# Mutating a minibinder against an SbsA Ig-like domain

The binder covers a patch of strands and loops on an SbsA Ig-like domain-containing protein from a marine metagenome. The patch combines hydrophobic side chains on the strands, a loop bearing a glutamate and a phenylalanine, and a nearby arginine among polar loops.

Target sequence: MKFLKTSVLALAAVFAMGNLASAETVTFTGIAYGTTLTSEQTVLPDGNILVISTNHSIWVQDGLPEGFPSNVSANCQNSGLRSPEFANLGTTWTCTATDIDGDGFINTGGDANPDWSGCFFKTVAGWGKYAGVTVSGKCAFGGNISADGTDWSLTWTGEITTP

Starting binder, 86 residues: MKEAMESFLRFLETVERENPGMSEEDREELESIMEELEDMIERDGEPEVKEELRRLLERIERFKVKFPQHDVAFNLNAEKARKAIA

A model of the two together, with the target as the first chain:
Amino acid sequence: MKFLKTSVLALAAVFAMGNLASAETVTFTGIAYGTTLTSEQTVLPDGNILVISTNHSIWVQDGLPEGFPSNVSANCQNSGLRSPEFANLGTTWTCTATDIDGDGFINTGGDANPDWSGCFFKTVAGWGKYAGVTVSGKCAFGGNISADGTDWSLTWTGEITTP
Amino acid sequence: MKEAMESFLRFLETVERENPGMSEEDREELESIMEELEDMIERDGEPEVKEELRRLLERIERFKVKFPQHDVAFNLNAEKARKAIA
Repeated sequence: MKFLKTSVLALAAVFAMGNLASAETVTFTGIAYGTTLTSEQTVLPDGNILVISTNHSIWVQDGLPEGFPSNVSANCQNSGLRSPEFANLGTTWTCTATDIDGDGFINTGGDANPDWSGCFFKTVAGWGKYAGVTVSGKCAFGGNISADGTDWSLTWTGEITTP
Repeated sequence: MKEAMESFLRFLETVERENPGMSEEDREELESIMEELEDMIERDGEPEVKEELRRLLERIERFKVKFPQHDVAFNLNAEKARKAIA
């Protein structure tokens, strides 16, 4: 009769362990150190400024689930509209990021607020370790590193959910 | 003219916000320019303001080289101000 109680406890432990392994949401943080590669600013007939740019960045992250490298290499494409006062009229980007194993993901993000207070991102695709992983979060411009603004930083806080 | 100066001031506020890592010297110059614009906006319509703005635009032309990422917007705002002086 003692083995029957042990079998029930073992079954419950298996379910509990399975649930802990199946899905996990954790909070993480990061910083990107980025370099602008191209930047084209075009004055439109209404006086607004179309900004089309590309960049490369290294992401340094903390608090990711076990097995996820802290560092990834990313390339981003940005499109935005600015007023003559350079206020944000709407900006979007798409980034492709890869780790040392060649696994990676695609993020999108943007900011619709004139004062840049609405920076956000989310994952829209992933492969390898990142397949089925969902990420979303909020970001902030960390400041210029170089005098001409070519080198900069971006910080973020996000949530990552593993399948 | 007041509208052009106000637009330029809002642009310079954006430059300050987007470049938090600028040097102390550059921050002091930027804030000094913004203070002069604020004073001129308050004194809009006074006979001296046009020539003061013309001199400030020359100062801004030298300063803007520190922020090549904003060159297009600097030029747009400077052109608006020059048209308002004319």

In the starting complex, the binder's helix 1 lies against target E85 and F86 and reaches R82. Its loops meet target Q41, F86 and the stretch from G143 to G149, while helix 4 covers target Q41, V43, I49, P84 and F86. All structures and outcomes here are computed, with effects on binding inferred from modelled complexes rather than measured. Each candidate is made from, and compared with, the working design, meaning the best one so far.

Candidate 1. V72H replaces a helix 4 valine that rests against target Q41 and I49. The result is a large predicted loss, and V72 stays. The binder can no longer be placed reliably on the target, so there are no new contacts to read. A larger, polar ring probably fits poorly where a compact hydrophobic group meets I49.

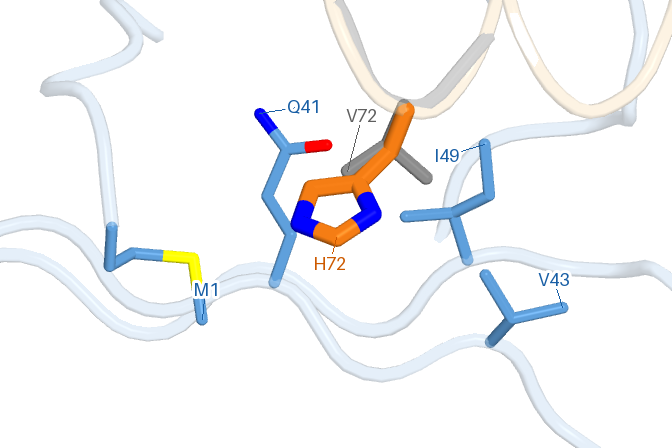
V72H is shown with the old side chain in gray, the new one in orange, and target Q41, V43 and I49 in blue. Here and below, any dashes link polar atoms that lie close in one sampled model; a bond that most other predictions lack is treated as absent in the text.

Candidate 2. F11L changes a helix 1 phenylalanine that touches target E85 and F86. This brings a predicted gain, and L11 enters the working design. Leucine still lies against E85 but gives up F86. The contacts alone do not explain the benefit, though a smaller side chain may let the helix settle more comfortably.

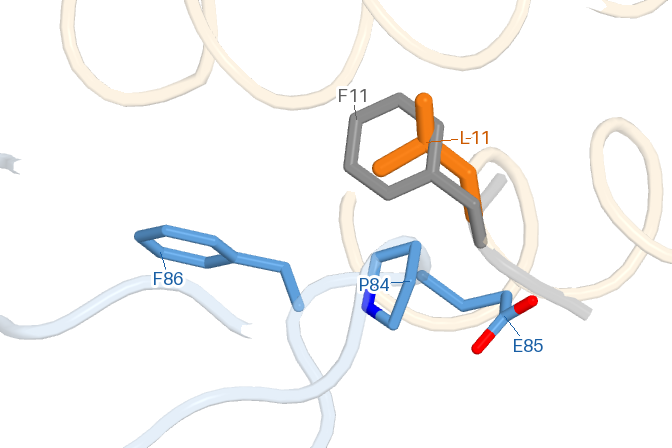
Binder mutation F11L appears beside target P84, E85 and F86.

Candidate 3. T14V+H70Y alters two residues that lean on target F86: a helix 1 threonine, which also hydrogen-bonds to the backbone of target E85, and a loop histidine. A large predicted gain follows, and both mutations are carried forward. V14 keeps the F86 contact without the hydrogen bond, while Y70 touches F86 and hydrogen-bonds to target N144. Tyrosine plausibly helps by spanning two target loops, but this candidate cannot divide the credit between the mutations.

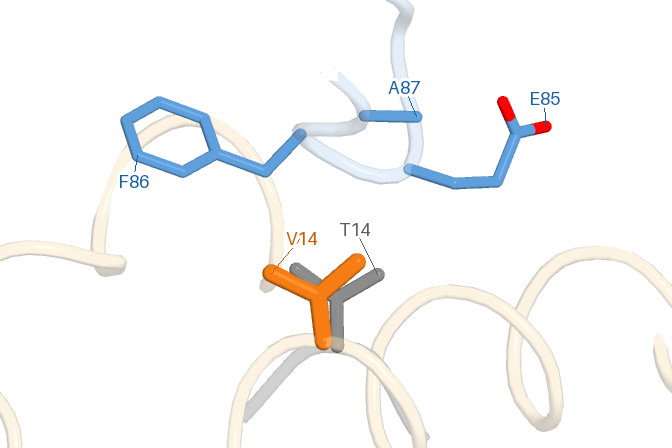
T14V is drawn with target E85, F86 and A87.

Candidate 4. R17Y+N77D changes a helix 1 arginine, which hydrogen-bonds to the backbone of target P114 and touches D115, and a helix 4 asparagine, which hydrogen-bonds to the backbone of target P84. The pair gives a large predicted loss and is dropped. Y17 bonds to the D115 backbone, D77 has no lasting partner, and binder S7 and L76 lose their packing against target E85 and P84, respectively. Aspartate cannot donate a side-chain hydrogen bond to a carbonyl as asparagine can, which is a possible cause, although neither mutation is isolated.

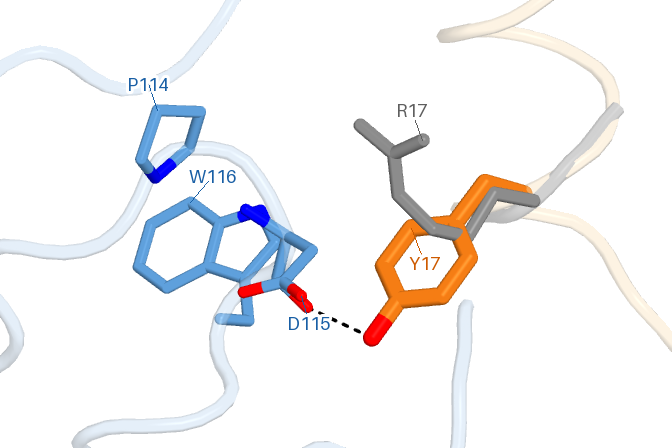
Target P114, D115 and W116 are shown around binder mutation R17Y.

Candidate 5. L76N swaps out a helix 4 leucine nestled against target V43, I49 and P84. The predicted loss is large, so leucine remains. Asparagine only grazes target V43, G47 and P84, and binder S7 no longer packs against target E85. A short polar amide is probably a poor cover for this greasy patch.

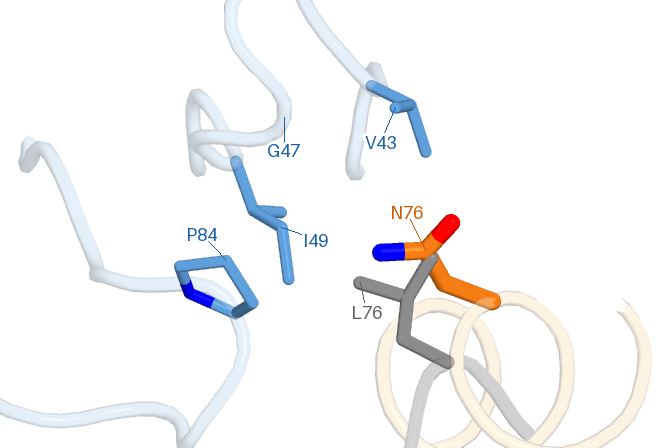
L76N is seen against target V43, G47, I49 and P84.

Candidate 6. E18A+A73H involves both contacting helices. Binder E18, in helix 1, forms a salt bridge with target R82, hydrogen-bonds to W116, touches F141 and bonds through its backbone to N144. Binder A73, in helix 4, sits against target F86. The outcome is a large predicted loss, and neither mutation is kept. No dependable binding arrangement emerges. Removing the charge pair, crowding F86, or both could be responsible.

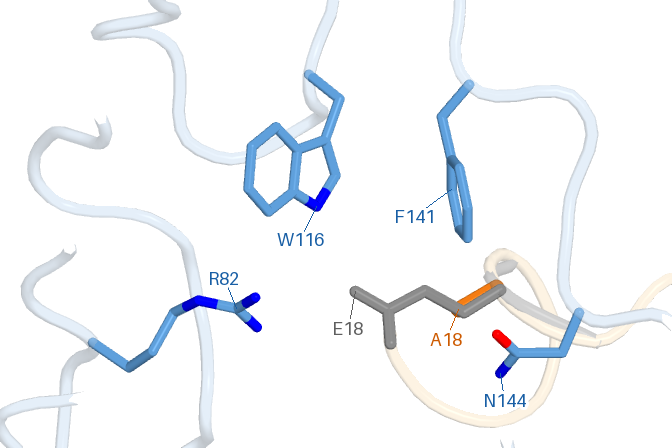
E18A is overlaid on the working design's pose, with target R82, W116, F141 and N144.

Candidate 7. V14N puts an amide in place of the helix 1 valine touching target F86. Predicted binding is essentially unchanged, and the working design keeps V14. Asparagine hydrogen-bonds to the backbone of target E85, as the original threonine does. The position seems able to trade a little hydrophobic contact for a polar bond at similar side-chain size.

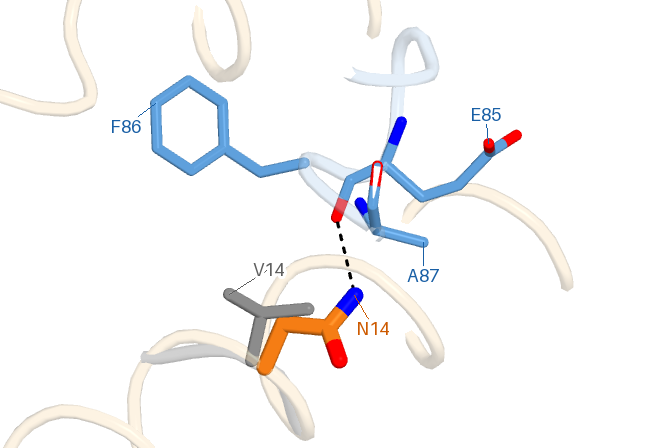
V14N is pictured next to target E85, F86 and A87.

Candidate 8. N19Y replaces a loop asparagine that lies against target N144 and hydrogen-bonds to it. It produces a large predicted loss and is set aside. Tyrosine bonds instead to the backbone of target A147. Binder Q69 loses its own bond to that backbone and its contact with target D148, and binder E18 loses its salt bridge to target R82. The large ring appears to disturb a network extending well beyond its own position.

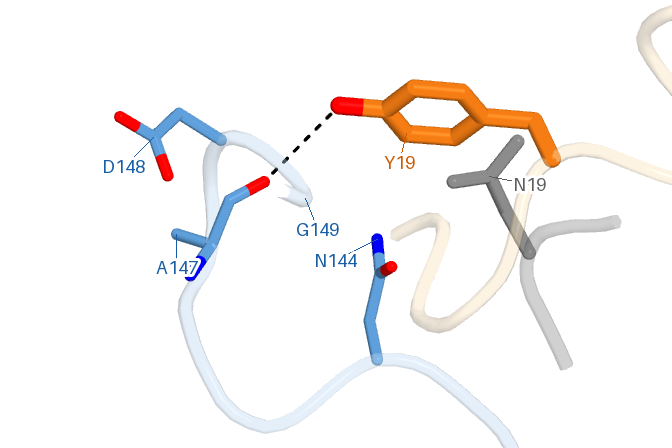
N19Y is displayed with target N144, A147, D148 and G149.

Candidate 9. Y70F removes the hydroxyl from the loop tyrosine that touches target F86 and hydrogen-bonds to N144. This is a predicted loss, and Y70 stays. Phenylalanine preserves the F86 contact but cannot make the bond. Since only the hydroxyl differs, the link to N144 very likely contributes, and it may account for part of the predicted gain in candidate 3.

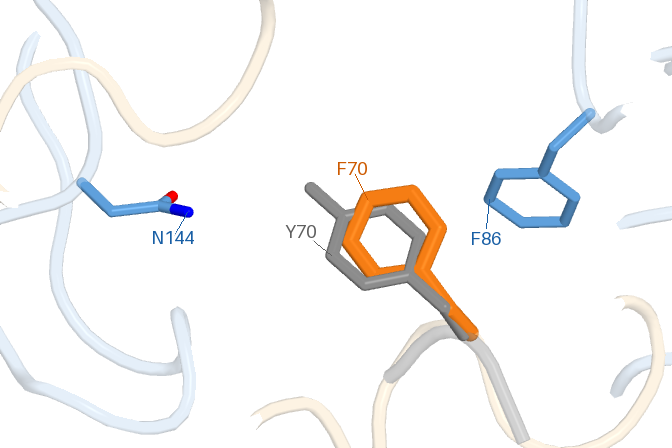
Binder mutation Y70F is shown with target F86 and N144.

Candidate 10. R17E reverses the charge of the helix 1 arginine that bonds to the backbone of target P114 and touches D115. The prediction stays about level, and R17 is retained. Glutamate makes no persistent contact, and binder E18 loses its hydrogen bond to target W116, so these interactions seem dispensable. That shifts suspicion in candidate 4 toward N77D, although tyrosine at position 17 could carry a cost of its own.

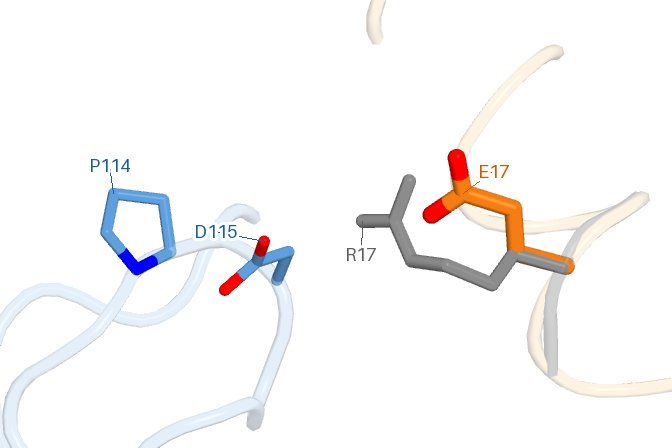
R17E appears alongside target P114 and D115.

Candidate 11. A73L enlarges the helix 4 alanine that sits against target F86. A large predicted loss results, leaving A73 in place. As with the candidate containing A73H, the binder finds no well-defined placement. Leucine is hydrophobic, so the likely problem is size: there may be room for little more than a methyl group here.

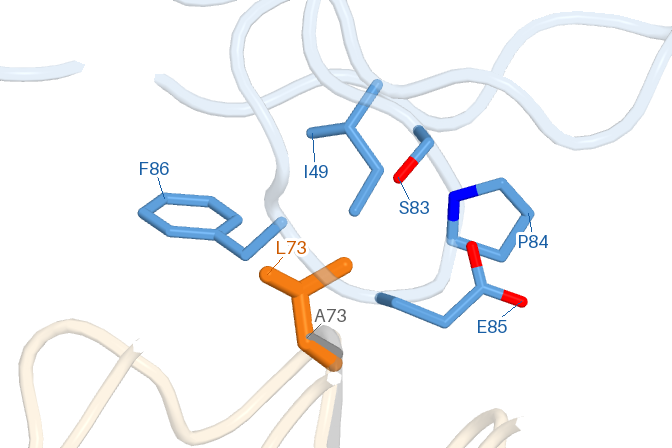
A73L is superimposed on the working design's pose, near target I49, P84, E85 and F86.

Candidate 12. I85A shortens a helix 4 isoleucine that has no consistent contact with the target. It yields a predicted gain, and A85 joins the working design. Alanine has no consistent contact either, and binder E18 loses a backbone hydrogen bond to target N144 while keeping the one between their backbones. The contacts do not explain this result. Alanine's preference for helices is one possible indirect cause.

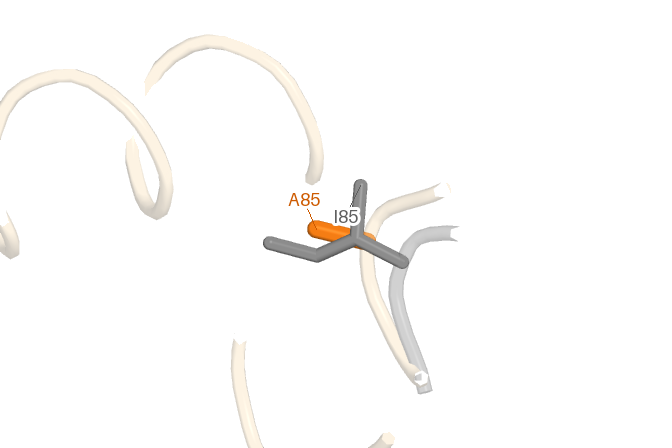
Binder mutation I85A is shown with no target residue near enough to draw.

Candidate 13. E18W replaces the helix 1 glutamate that pairs with target R82, hydrogen-bonds to W116, touches F141 and shares a backbone bond with N144. The mutation gives a predicted loss and is not adopted. Tryptophan lies against target F86, W116 and F141 and keeps the backbone bond, but binder V14, R17 and V72 lose their packing against target A87, D115 and Q41, respectively. Added aromatic contact apparently cannot repay the missing salt bridge and disturbed neighbors.

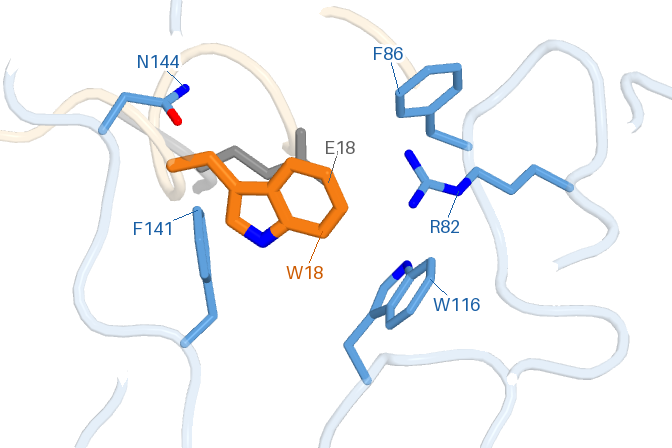
E18W is drawn among target R82, F86, W116, F141 and N144.

Candidate 14. Q69H changes a loop glutamine that bonds through its backbone to target Q41, hydrogen-bonds to the backbone of target A147 and touches D148. The outcome is a predicted loss, so Q69 remains. Histidine keeps the Q41 bond but contacts target F86 in place of A147 and D148. Glutamine's flexible amide is probably better suited to reaching that target loop.

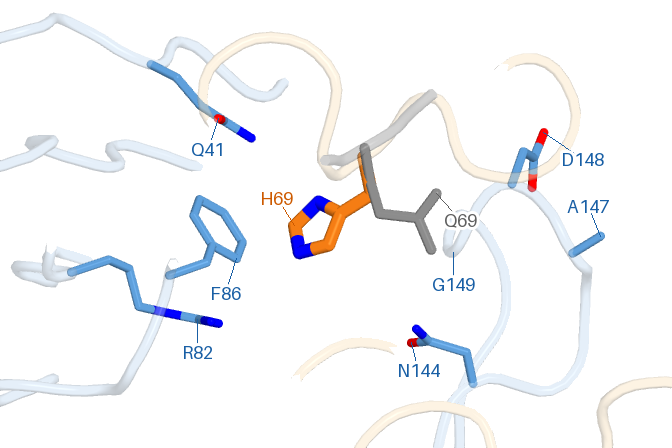
Q69H is shown amid target residues including Q41, F86, A147 and D148.

Candidate 15. L11F+E18Q restores phenylalanine where leucine touches target E85, and neutralizes the glutamate that engages target R82, W116, F141 and N144. Together these helix 1 mutations bring a predicted loss, and both are discarded. F11 again touches E85 and F86, while Q18 holds F141 and the N144 backbone but lacks the salt bridge and the W116 bond. Elsewhere, packing is gained at target G149 and lost at A87 and D115. The missing charge may matter, but candidate 2 already favors leucine at position 11, so either mutation could contribute.

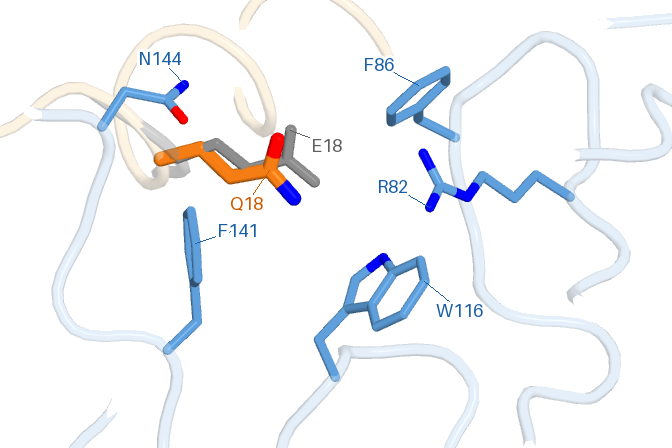
E18Q is pictured with target R82, F86, W116, F141 and N144.

Candidate 16. E18F puts a phenyl ring in place of the same glutamate, the salt-bridge partner of target R82. The predicted loss is large, and E18 stays. Phenylalanine touches target W116 and F141 and retains the N144 backbone bond. Binder V14 and R17 lose their packing against target A87 and D115, and binder Q69 loses its bond to target A147. As with tryptophan, a ring seems a poor substitute for a negative charge beside R82.

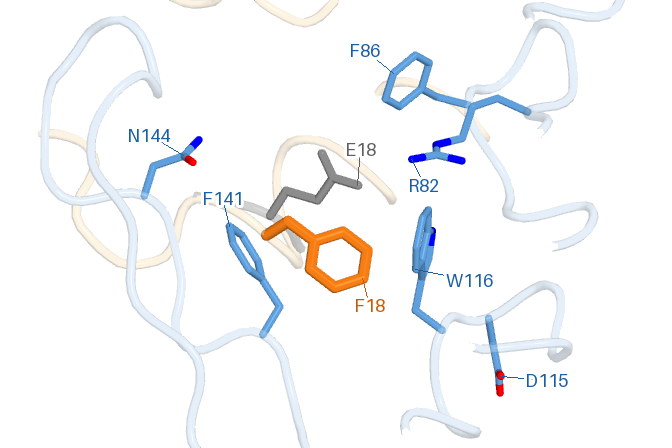
Target R82, W116, F141 and N144 are among the residues drawn around E18F.

Candidate 17. S7H+Q69H changes a helix 1 serine that touches and hydrogen-bonds to target E85, along with the loop glutamine contacting target Q41, A147 and D148. This registers as a predicted loss, and neither mutation is taken up. H7 keeps the serine's interactions, and H69 behaves as in candidate 14. Binder R10 loses its salt bridge to target E85, and packing at target A87 and D115 disappears. Q69H could account for the outcome by itself, and S7H evidently does not rescue it.

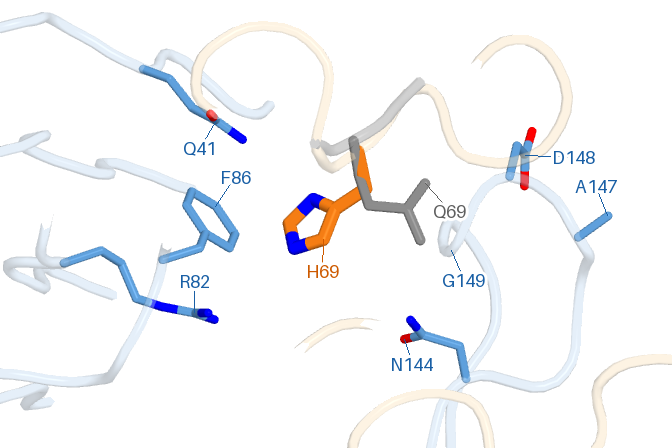
The Q69H mutation of this pair appears with target Q41, F86, A147, D148 and their neighbors.

Candidate 18. V14I adds a carbon to the helix 1 valine that now rests against target F86 and A87. A predicted loss follows, and V14 is kept. Isoleucine touches only A87, binder R17 loses its packing against target D115, and binder E18 loses its links to target R82 and W116. Given that asparagine is tolerated here, the extra hydrophobic bulk may be nudging helix 1 out of position.

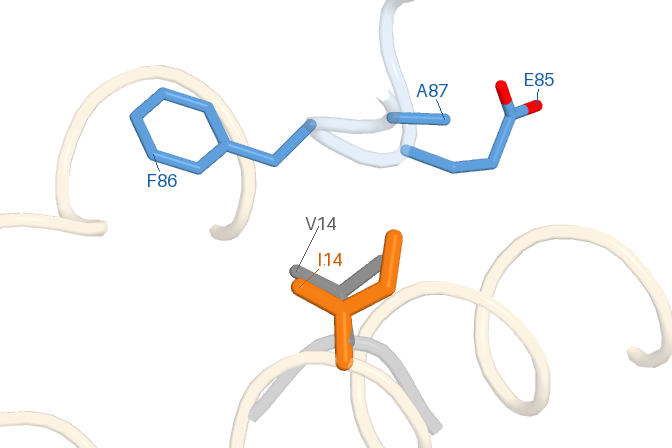
V14I is displayed beside target E85, F86 and A87.

The best design overall is candidate 12, which carries F11L+T14V+H70Y+I85A. It shows a large predicted gain over the starting binder, and its interface is modelled with confidence.

Final sequence: MKEAMESFLRLLEVVERENPGMSEEDREELESIMEELEDMIERDGEPEVKEELRRLLERIERFKVKFPQYDVAFNLNAEKARKAAA

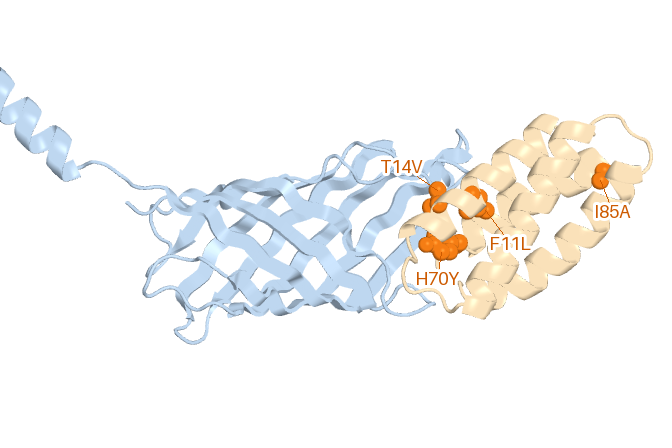
The whole final complex has the target in pale blue, the binder in pale orange, and the side chains that differ from the start as orange spheres.

The predictions favor a binder that surrounds target F86 without crowding it. That means alanine at binder position 73, a compact residue such as valine or asparagine at 14, leucine over phenylalanine at 11, and tyrosine at 70, whose hydroxyl reaches target N144. Over the strands around target V43 and I49, they favor aliphatic side chains, as in binder V72 and L76.

Around this core, the preferred polar residues are binder E18 opposite target R82, binder N19 beside target N144, and binder Q69 reaching target A147. Binder N77 is probably worth keeping for its bond to the target backbone, though it is never changed alone. Binder position 17 tolerates a charge reversal, and alanine is favored at 85 for no evident interface reason. The predictions argue against polar replacements at binder positions 72 and 76, added bulk at 14 and 73, and aromatic rings at 18, 19 and 69, even when those rings make new contacts.